A binder at this site on the Cupin 2 conserved barrel domain-containing protein from Achromobacter faces a chemical problem: nonpolar side chains lie among charged and polar ones, across both strands and loops. It has to cover the former without stranding the hydrogen-bonding groups of the latter. Nothing here has been tested at the bench; all structures and effects on binding are computed.

The target sequence is: MALKHAAFLDVIDLRTLHCEHGEAVSVSLMKTAHMQLLQLVLPAGRGLPQHAVAGEITIHCLTGEVEVTSPAGIHQLRENQLMALAAHEPHALQGVRDATVLVTVLHAA

The starting binder, a nanobody, is: QVQLQESGGGSVQAGGSLKLSCAASGRIFSIIFMGWFRQAPGQDREFVATIFDNGYTYYADSVKGRFTISRDNAKNTGYLQMNSLKPEDTAVYYCAAVVRLPDDPIRAKQYWGQGTQVTVSS

A model of the two together, with the target as the first chain:
Amino acid sequence: MALKHAAFLDVIDLRTLHCEHGEAVSVSLMKTAHMQLLQLVLPAGRGLPQHAVAGEITIHCLTGEVEVTSPAGIHQLRENQLMALAAHEPHALQGVRDATVLVTVLHAA
Amino acid sequence: QVQLQESGGGSVQAGGSLKLSCAASGRIFSIIFMGWFRQAPGQDREFVATIFDNGYTYYADSVKGRFTISRDNAKNTGYLQMNSLKPEDTAVYYCAAVVRLPDDPIRAKQYWGQGTQVTVSS
Repeated sequence: MALKHAAFLDVIDLRTLHCEHGEAVSVSLMKTAHMQLLQLVLPAGRGLPQHAVAGEITIHCLTGEVEVTSPAGIHQLRENQLMALAAHEPHALQGVRDATVLVTVLHAA
Repeated sequence: QVQLQESGGGSVQAGGSLKLSCAASGRIFSIIFMGWFRQAPGQDREFVATIFDNGYTYYADSVKGRFTISRDNAKNTGYLQMNSLKPEDTAVYYCAAVVRLPDDPIRAKQYWGQGTQVTVSS
């Protein structure tokens, strides 16, 4: 089953988690020519492998606590905290407590 | 505690090569990434290169194609091969690592080396 992306003007309720086989999963919420919104589910000790993206991003901790690591430093994000990363900046992301995260990716045209 | 020890710095003529090493010692659960920064006199410290535990590498534009980063996980050691060196590469090079310790494998910690001088003469 694939989750349909939201369109412009759709209201996205970030309190809603998407489940597969009874477990909350990370999903792509919206993808446009210049932007993607991702809702990540990161249990404590779990995360995304390190990578870099061609666009600027924001990482917004919605619930719980996550750790963003980069070559420049280690940053803790608690509920309703966010940070932005420059294009191509490598980073890793890991749940410290069971967390949900909104990631916004902005691409150049 | 974790300590980082750089080696391999020195003086070379423009066009020459150097290989830097950064050995991590102490009790380490895992090394998330190792990398190098550099600082020339009167300048801010700038990013040079990093390598992650899955082998992904990332370079500053100023060194792409000339520098190659690698790591030996068995030795907890990272390497920076610097080829085609230019006078503007002259700086103190600092190793940095982000690690997880056995006592708390969930939260990462960052460590820095003392720095090693690289001098490239024209």

Residues are numbered sequentially along each chain, with no antibody numbering scheme. Each design makes replacements in the parent sequence, the best binder so far, and is compared with it.

Would F33D, in CDR1, be predicted to strengthen the binder's grip? No, the predicted grip weakens. The binder's F33 rests against target T69, S70 and P71, whereas the aspartate design has no reliable modelled placement. A small, charged group is probably a poor cover for this patch.

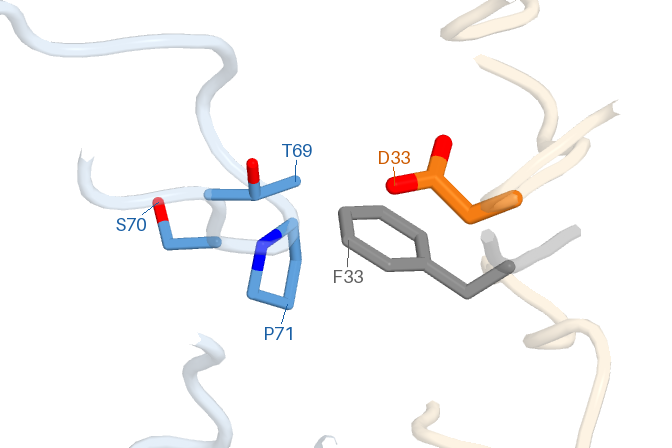
F33D is shown beside target T69, S70 and P71, with the old side chain gray, the new one orange and target residues blue. Here and below, any dashes link polar atoms that lie close in one sampled model; only those that persist from model to model count as bonds in the text.

Does P105D, in CDR3, compromise predicted recognition of the target? Yes, it does. The binder's P105 only grazes target Q94, so contacts explain little, and the new design's position is uncertain. Proline restricts the backbone and may help shape the loop.

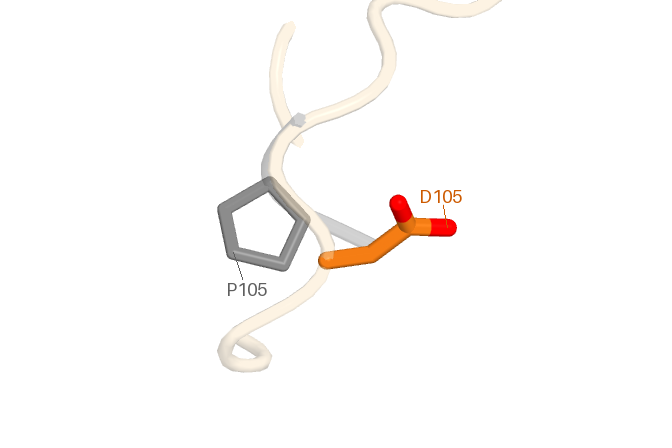
P105D is shown with no target residue near enough to draw.

Does A108F, in CDR3, improve or worsen modelled binding? It worsens it. The binder's A108 hydrogen-bonds through its backbone to target E67. With phenylalanine, no dependable arrangement emerges; a large ring may not fit where the chains approach so closely.

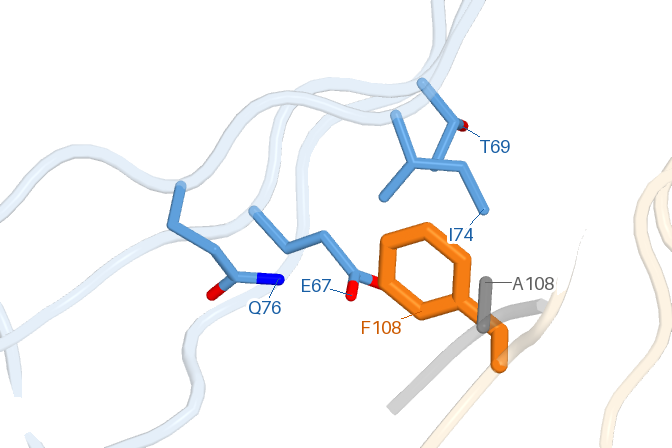
A108F is overlaid on the parent's pose, near target E67, T69, I74 and Q76.

Would the design with Y58N, in CDR2, be expected to bind less well than the parent sequence? Yes, weaker binding is predicted. The binder's Y58 lies against target H88 and P90 and hydrogen-bonds to the H88 backbone. Asparagine probably lacks the reach and surface to do both, though its own contacts cannot be established.

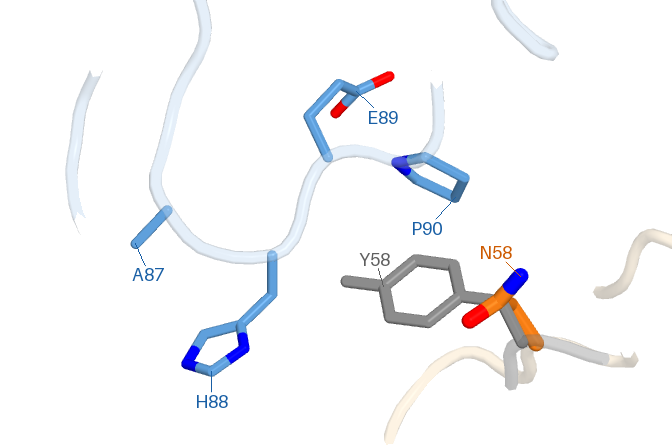
Y58N is shown near target A87, H88, E89 and P90.

In which direction does predicted binding move with Y58W and A108V together? It moves downward. The parent's hydrogen bonds to target H88 and E67 cannot be confirmed, because this design docks uncertainly. Tryptophan lacks tyrosine's hydroxyl and valine adds branched bulk, but neither can be blamed individually.

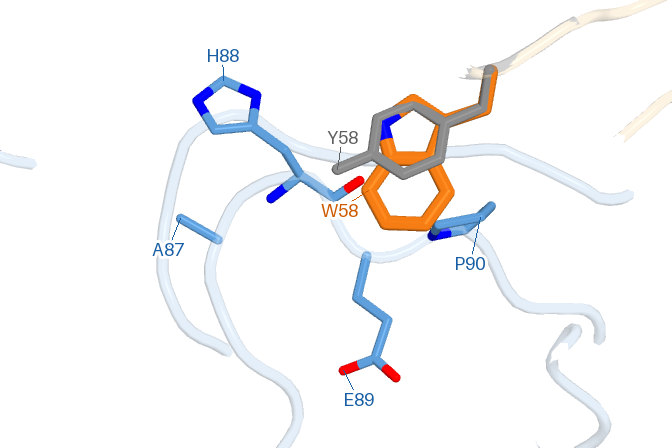
Y58W is overlaid on the parent's pose, near target A87, H88, E89 and P90.

Does R107S, in CDR3, do anything to computed binding? Yes, it weakens it. The binder's R107 forms a salt bridge with target E65, hydrogen-bonds to Q76 and leans on V96. Serine has neither the charge nor the length, a likely reason why the modelled complex becomes doubtful.

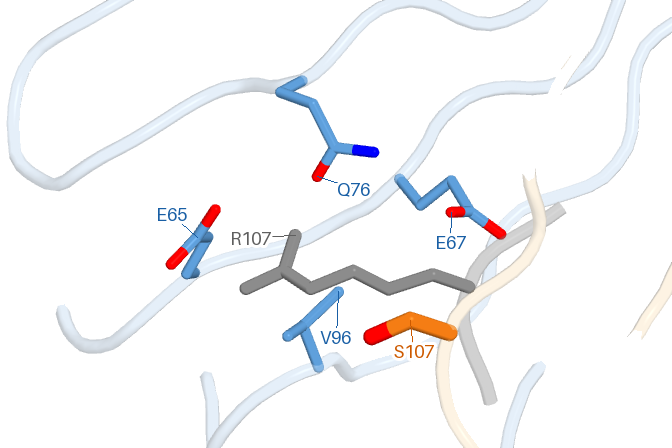
R107S is shown near target E65, E67, Q76 and V96.

Would I106F, in CDR3, tighten the predicted hold on the target? No, it loosens it. The binder's I106 touches target V96 and makes a backbone hydrogen bond to Q94. Phenylalanine is also nonpolar but yields no trustworthy placement, suggesting that shape matters here.

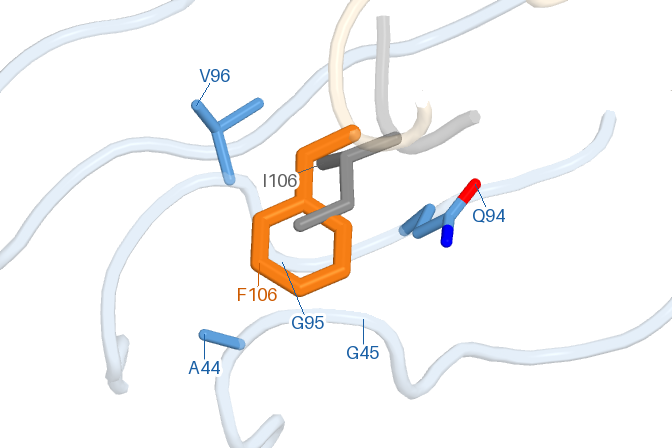
I106F is shown near target A44, G45, Q94, G95 and V96.

Does D53S, in CDR2, compromise modelled recognition? No, predicted recognition improves greatly. Serine hydrogen-bonds to target Q50 just as aspartate does, and the gains lie elsewhere: the backbone of binder I32 bonds to target Q50, binder F33 reaches target P90, and binder Q110 bonds to the backbone of target A72. A smaller, neutral residue may let the loops settle more closely. D53S enters the parent sequence.

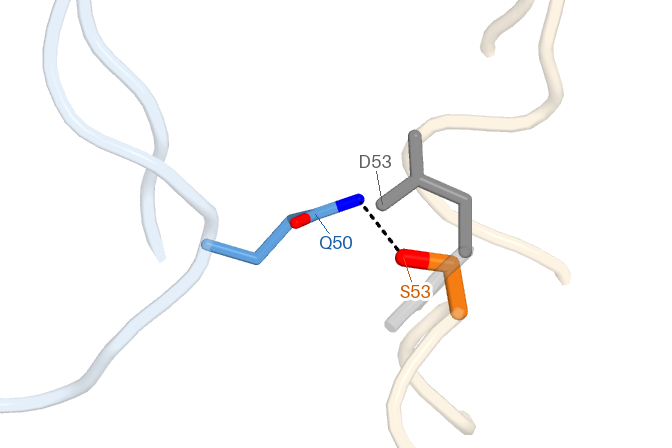
D53S is shown beside target Q50.

Is R107K expected to improve or worsen binding? It is expected to worsen it. Lysine keeps the contact with target V96 but loses the salt bridge to E65. Together with the serine design, this suggests that positive charge is insufficient without arginine's reach and broad guanidinium group.

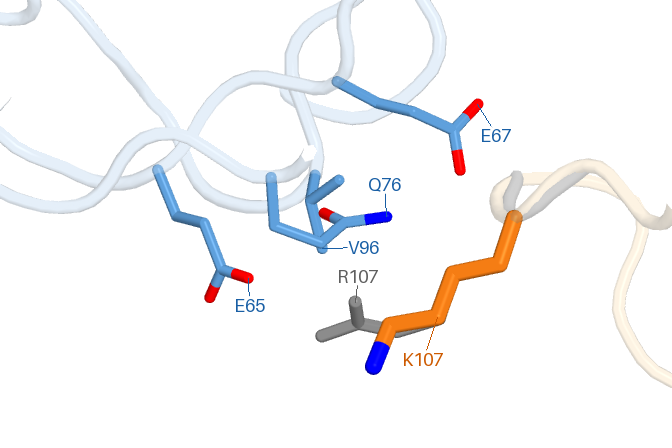
R107K is shown near target E65, E67, Q76 and V96.

Would one anticipate poorer predicted binding from F52W, in CDR2, combined with A108S? No, better binding is predicted. The binder's F52 touches target Q50, H51 and P90; tryptophan leaves H51 but adds T69, S70, P71 and H91, spanning two stretches of the chain. Binder S108 keeps alanine's backbone bond to target E67 and contact with I74, and adds a side-chain hydrogen bond to E67.

Nearby, binder I32 and F33 let go of target Q50, I32 moves onto target T69, and binder N54 gains hydrogen bonds to Q50. Both replacements plausibly help, though their shares are unknown, and both are carried forward.

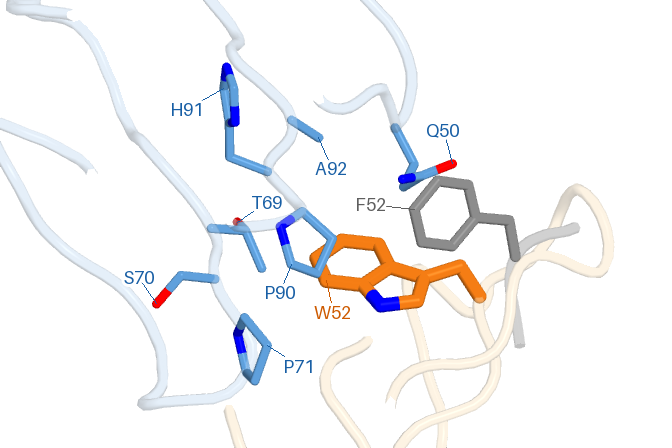
F52W is shown among target Q50, T69, S70, P71, P90, H91 and A92.

Which way does I106N shift computed binding? It shifts it downward. In this parent, binder I106 sits against target G45 and V96 and bonds through its backbone to Q94. Asparagine merely brushes these residues, and binder I32 loses target T69. Given the phenylalanine result, the position appears to suit a branched aliphatic side chain.

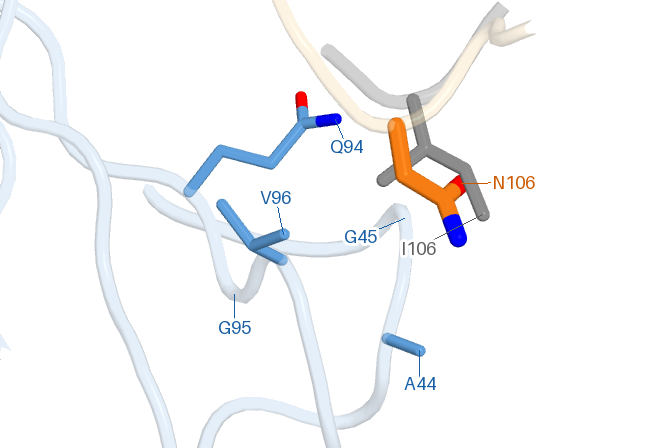
I106N is shown near target A44, G45, Q94, G95 and V96.

Does S108K change predicted binding at all? Yes, it weakens it sharply. Lysine keeps the backbone bond to target E67, trades serine's side-chain bond for a salt bridge, and adds hydrogen bonds to target T69 and Q94. Elsewhere, however, binder I32 loses target T69, binder W52 loses P71, and binder N54 loses its bond to the Q50 backbone. Accommodating a long side chain probably disturbs the wider interface, outweighing the local gains.

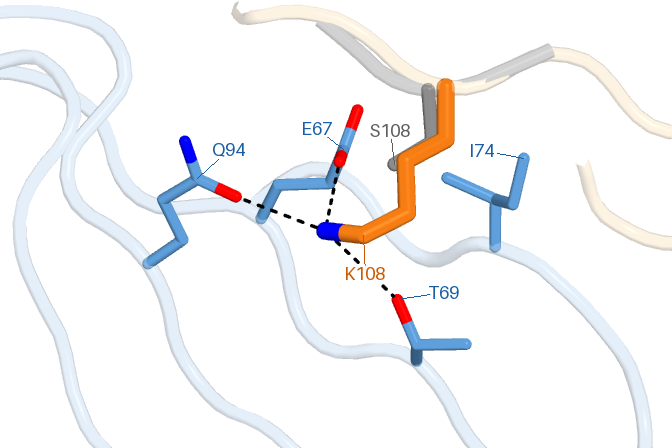
S108K is shown near target E67, T69, I74 and Q94.

Would F33W strengthen the modelled grip? Yes, predicted binding strengthens. Tryptophan gives up phenylalanine's contact with target T69, stays against S70 and P71, and hydrogen-bonds to the S70 backbone. Its indole seems to suit this patch by offering both a flat face for proline and an NH donor. F33W joins the parent sequence.

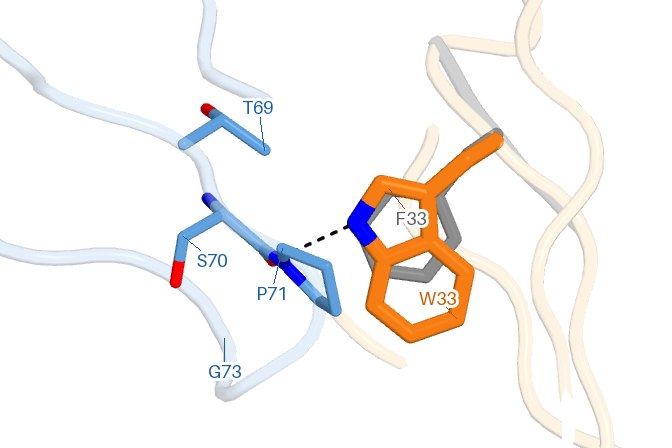
F33W is shown near target T69, S70, P71 and G73.

Does Q110Y, in CDR3, compromise computed recognition? Yes, it is compromised. The binder's Q110 by now only skims target G73 and I74, while tyrosine presses against G73. That added contact does not explain the decline.

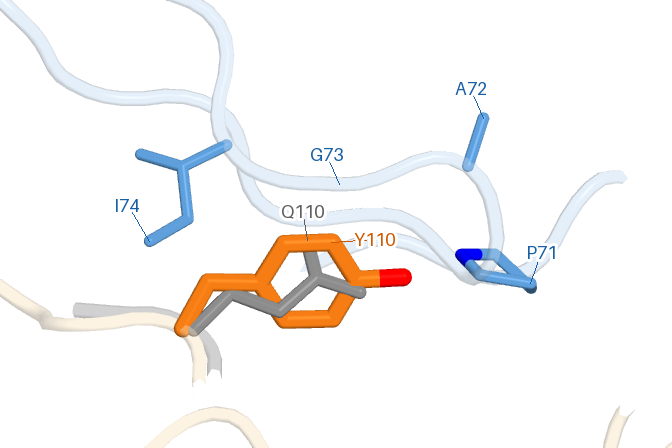
Q110Y is shown near target P71, A72, G73 and I74.

Do W33M and W52Y together improve or worsen predicted binding? They worsen it considerably. Binder M33 touches target T69 and S70 but loses P71 and the bond to the S70 backbone. Binder Y52 retains only target Q50 and P90, while binder I32 and N54 lose packing on target T69 and Q50, respectively. Uncovering P71 at both positions is a plausible cause, although the replacements cannot be judged separately.

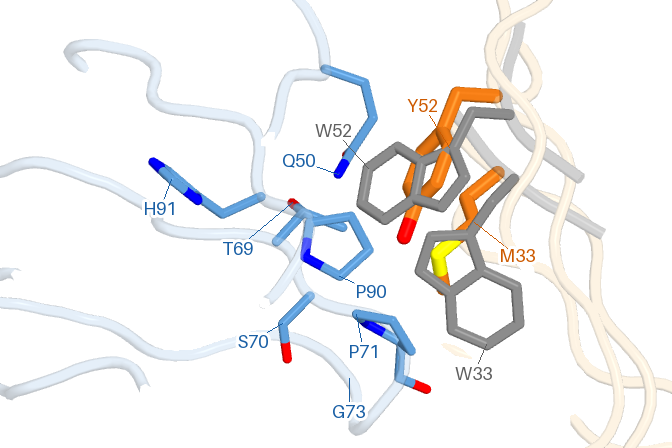
W52Y and W33M are shown near target Q50, T69, S70, P71, G73, P90 and H91.

Would weaker binding be expected from N54Y, in CDR2? Yes, much weaker binding is predicted. The binder's N54 hydrogen-bonds to both the backbone and side chain of target Q50. Tyrosine still touches Q50 but makes neither bond, so packing apparently cannot substitute for a well-placed amide.

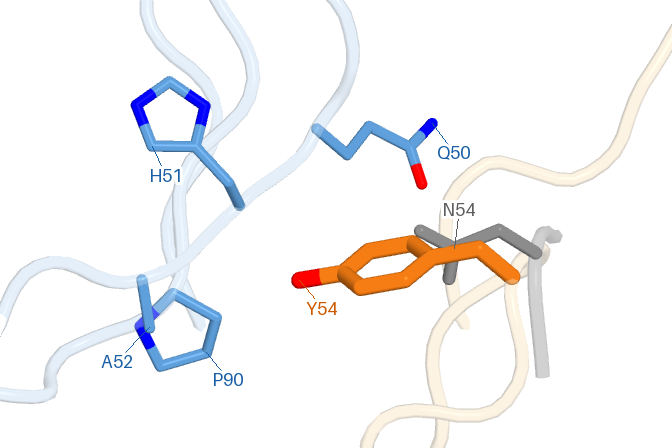
N54Y is shown near target Q50, H51, A52 and P90.

In which direction does Y56T, in CDR2, take modelled binding? It takes it down. The binder's Y56 covers target Q50 and P90, whereas threonine reaches only Q50. Binder Y58 leaves target P71 and bonds to Q50, while binder N54 loses its packing on Q50 and its bond to that residue's backbone. The Y56 ring probably both covers P90 and steadies its neighbours.

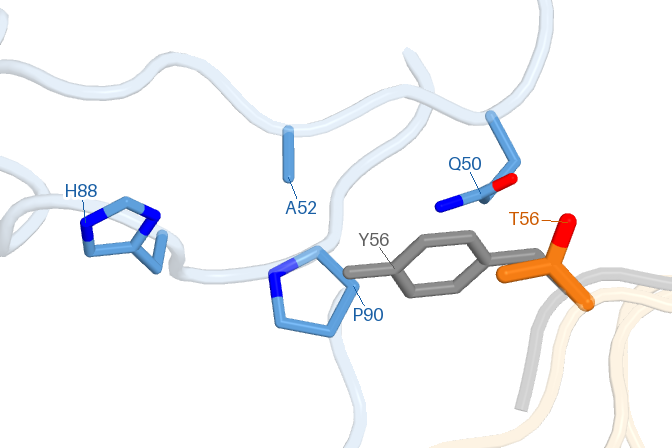
Y56T is shown near target Q50, A52, H88 and P90.

The best design overall carries F33W, F52W, D53S and A108S. It is predicted to bind far better than the starting nanobody, with a confidently modelled interface.

Its sequence is: QVQLQESGGGSVQAGGSLKLSCAASGRIFSIIWMGWFRQAPGQDREFVATIWSNGYTYYADSVKGRFTISRDNAKNTGYLQMNSLKPEDTAVYYCAAVVRLPDDPIRSKQYWGQGTQVTVSS

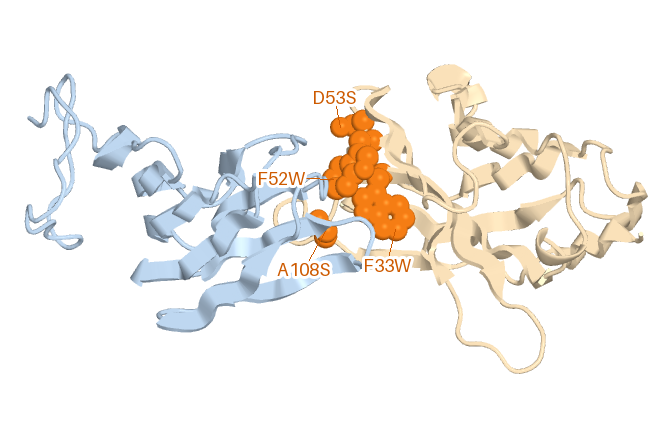
The final complex is shown with the target pale blue, the binder pale orange and the side chains that differ from the start as orange spheres.

The predictions favor aromatic cover for target P71 and P90, supplied by binder W33, W52, Y56 and Y58, with W33 also bonding to the target's S70 backbone. Near target Q50, they favor asparagine at binder position 54 and serine over aspartate at 53. Along the target's strands, they favor binder I106 against V96, R107 paired with E65, and a small residue such as serine at 108 beside E67. Binder I32, F47, T50, V98 and R100 also make contacts, but their preferences are untested.

The changes to avoid, according to these predictions, are shrinking the aromatic side chains, replacing N54, I106 or R107 with the alternatives tried, adding bulk at 108, and introducing aspartate at 33 or 105 or tyrosine at 110. An extra contact, even a salt bridge, appears worthwhile only if the rest of the interface stays in place.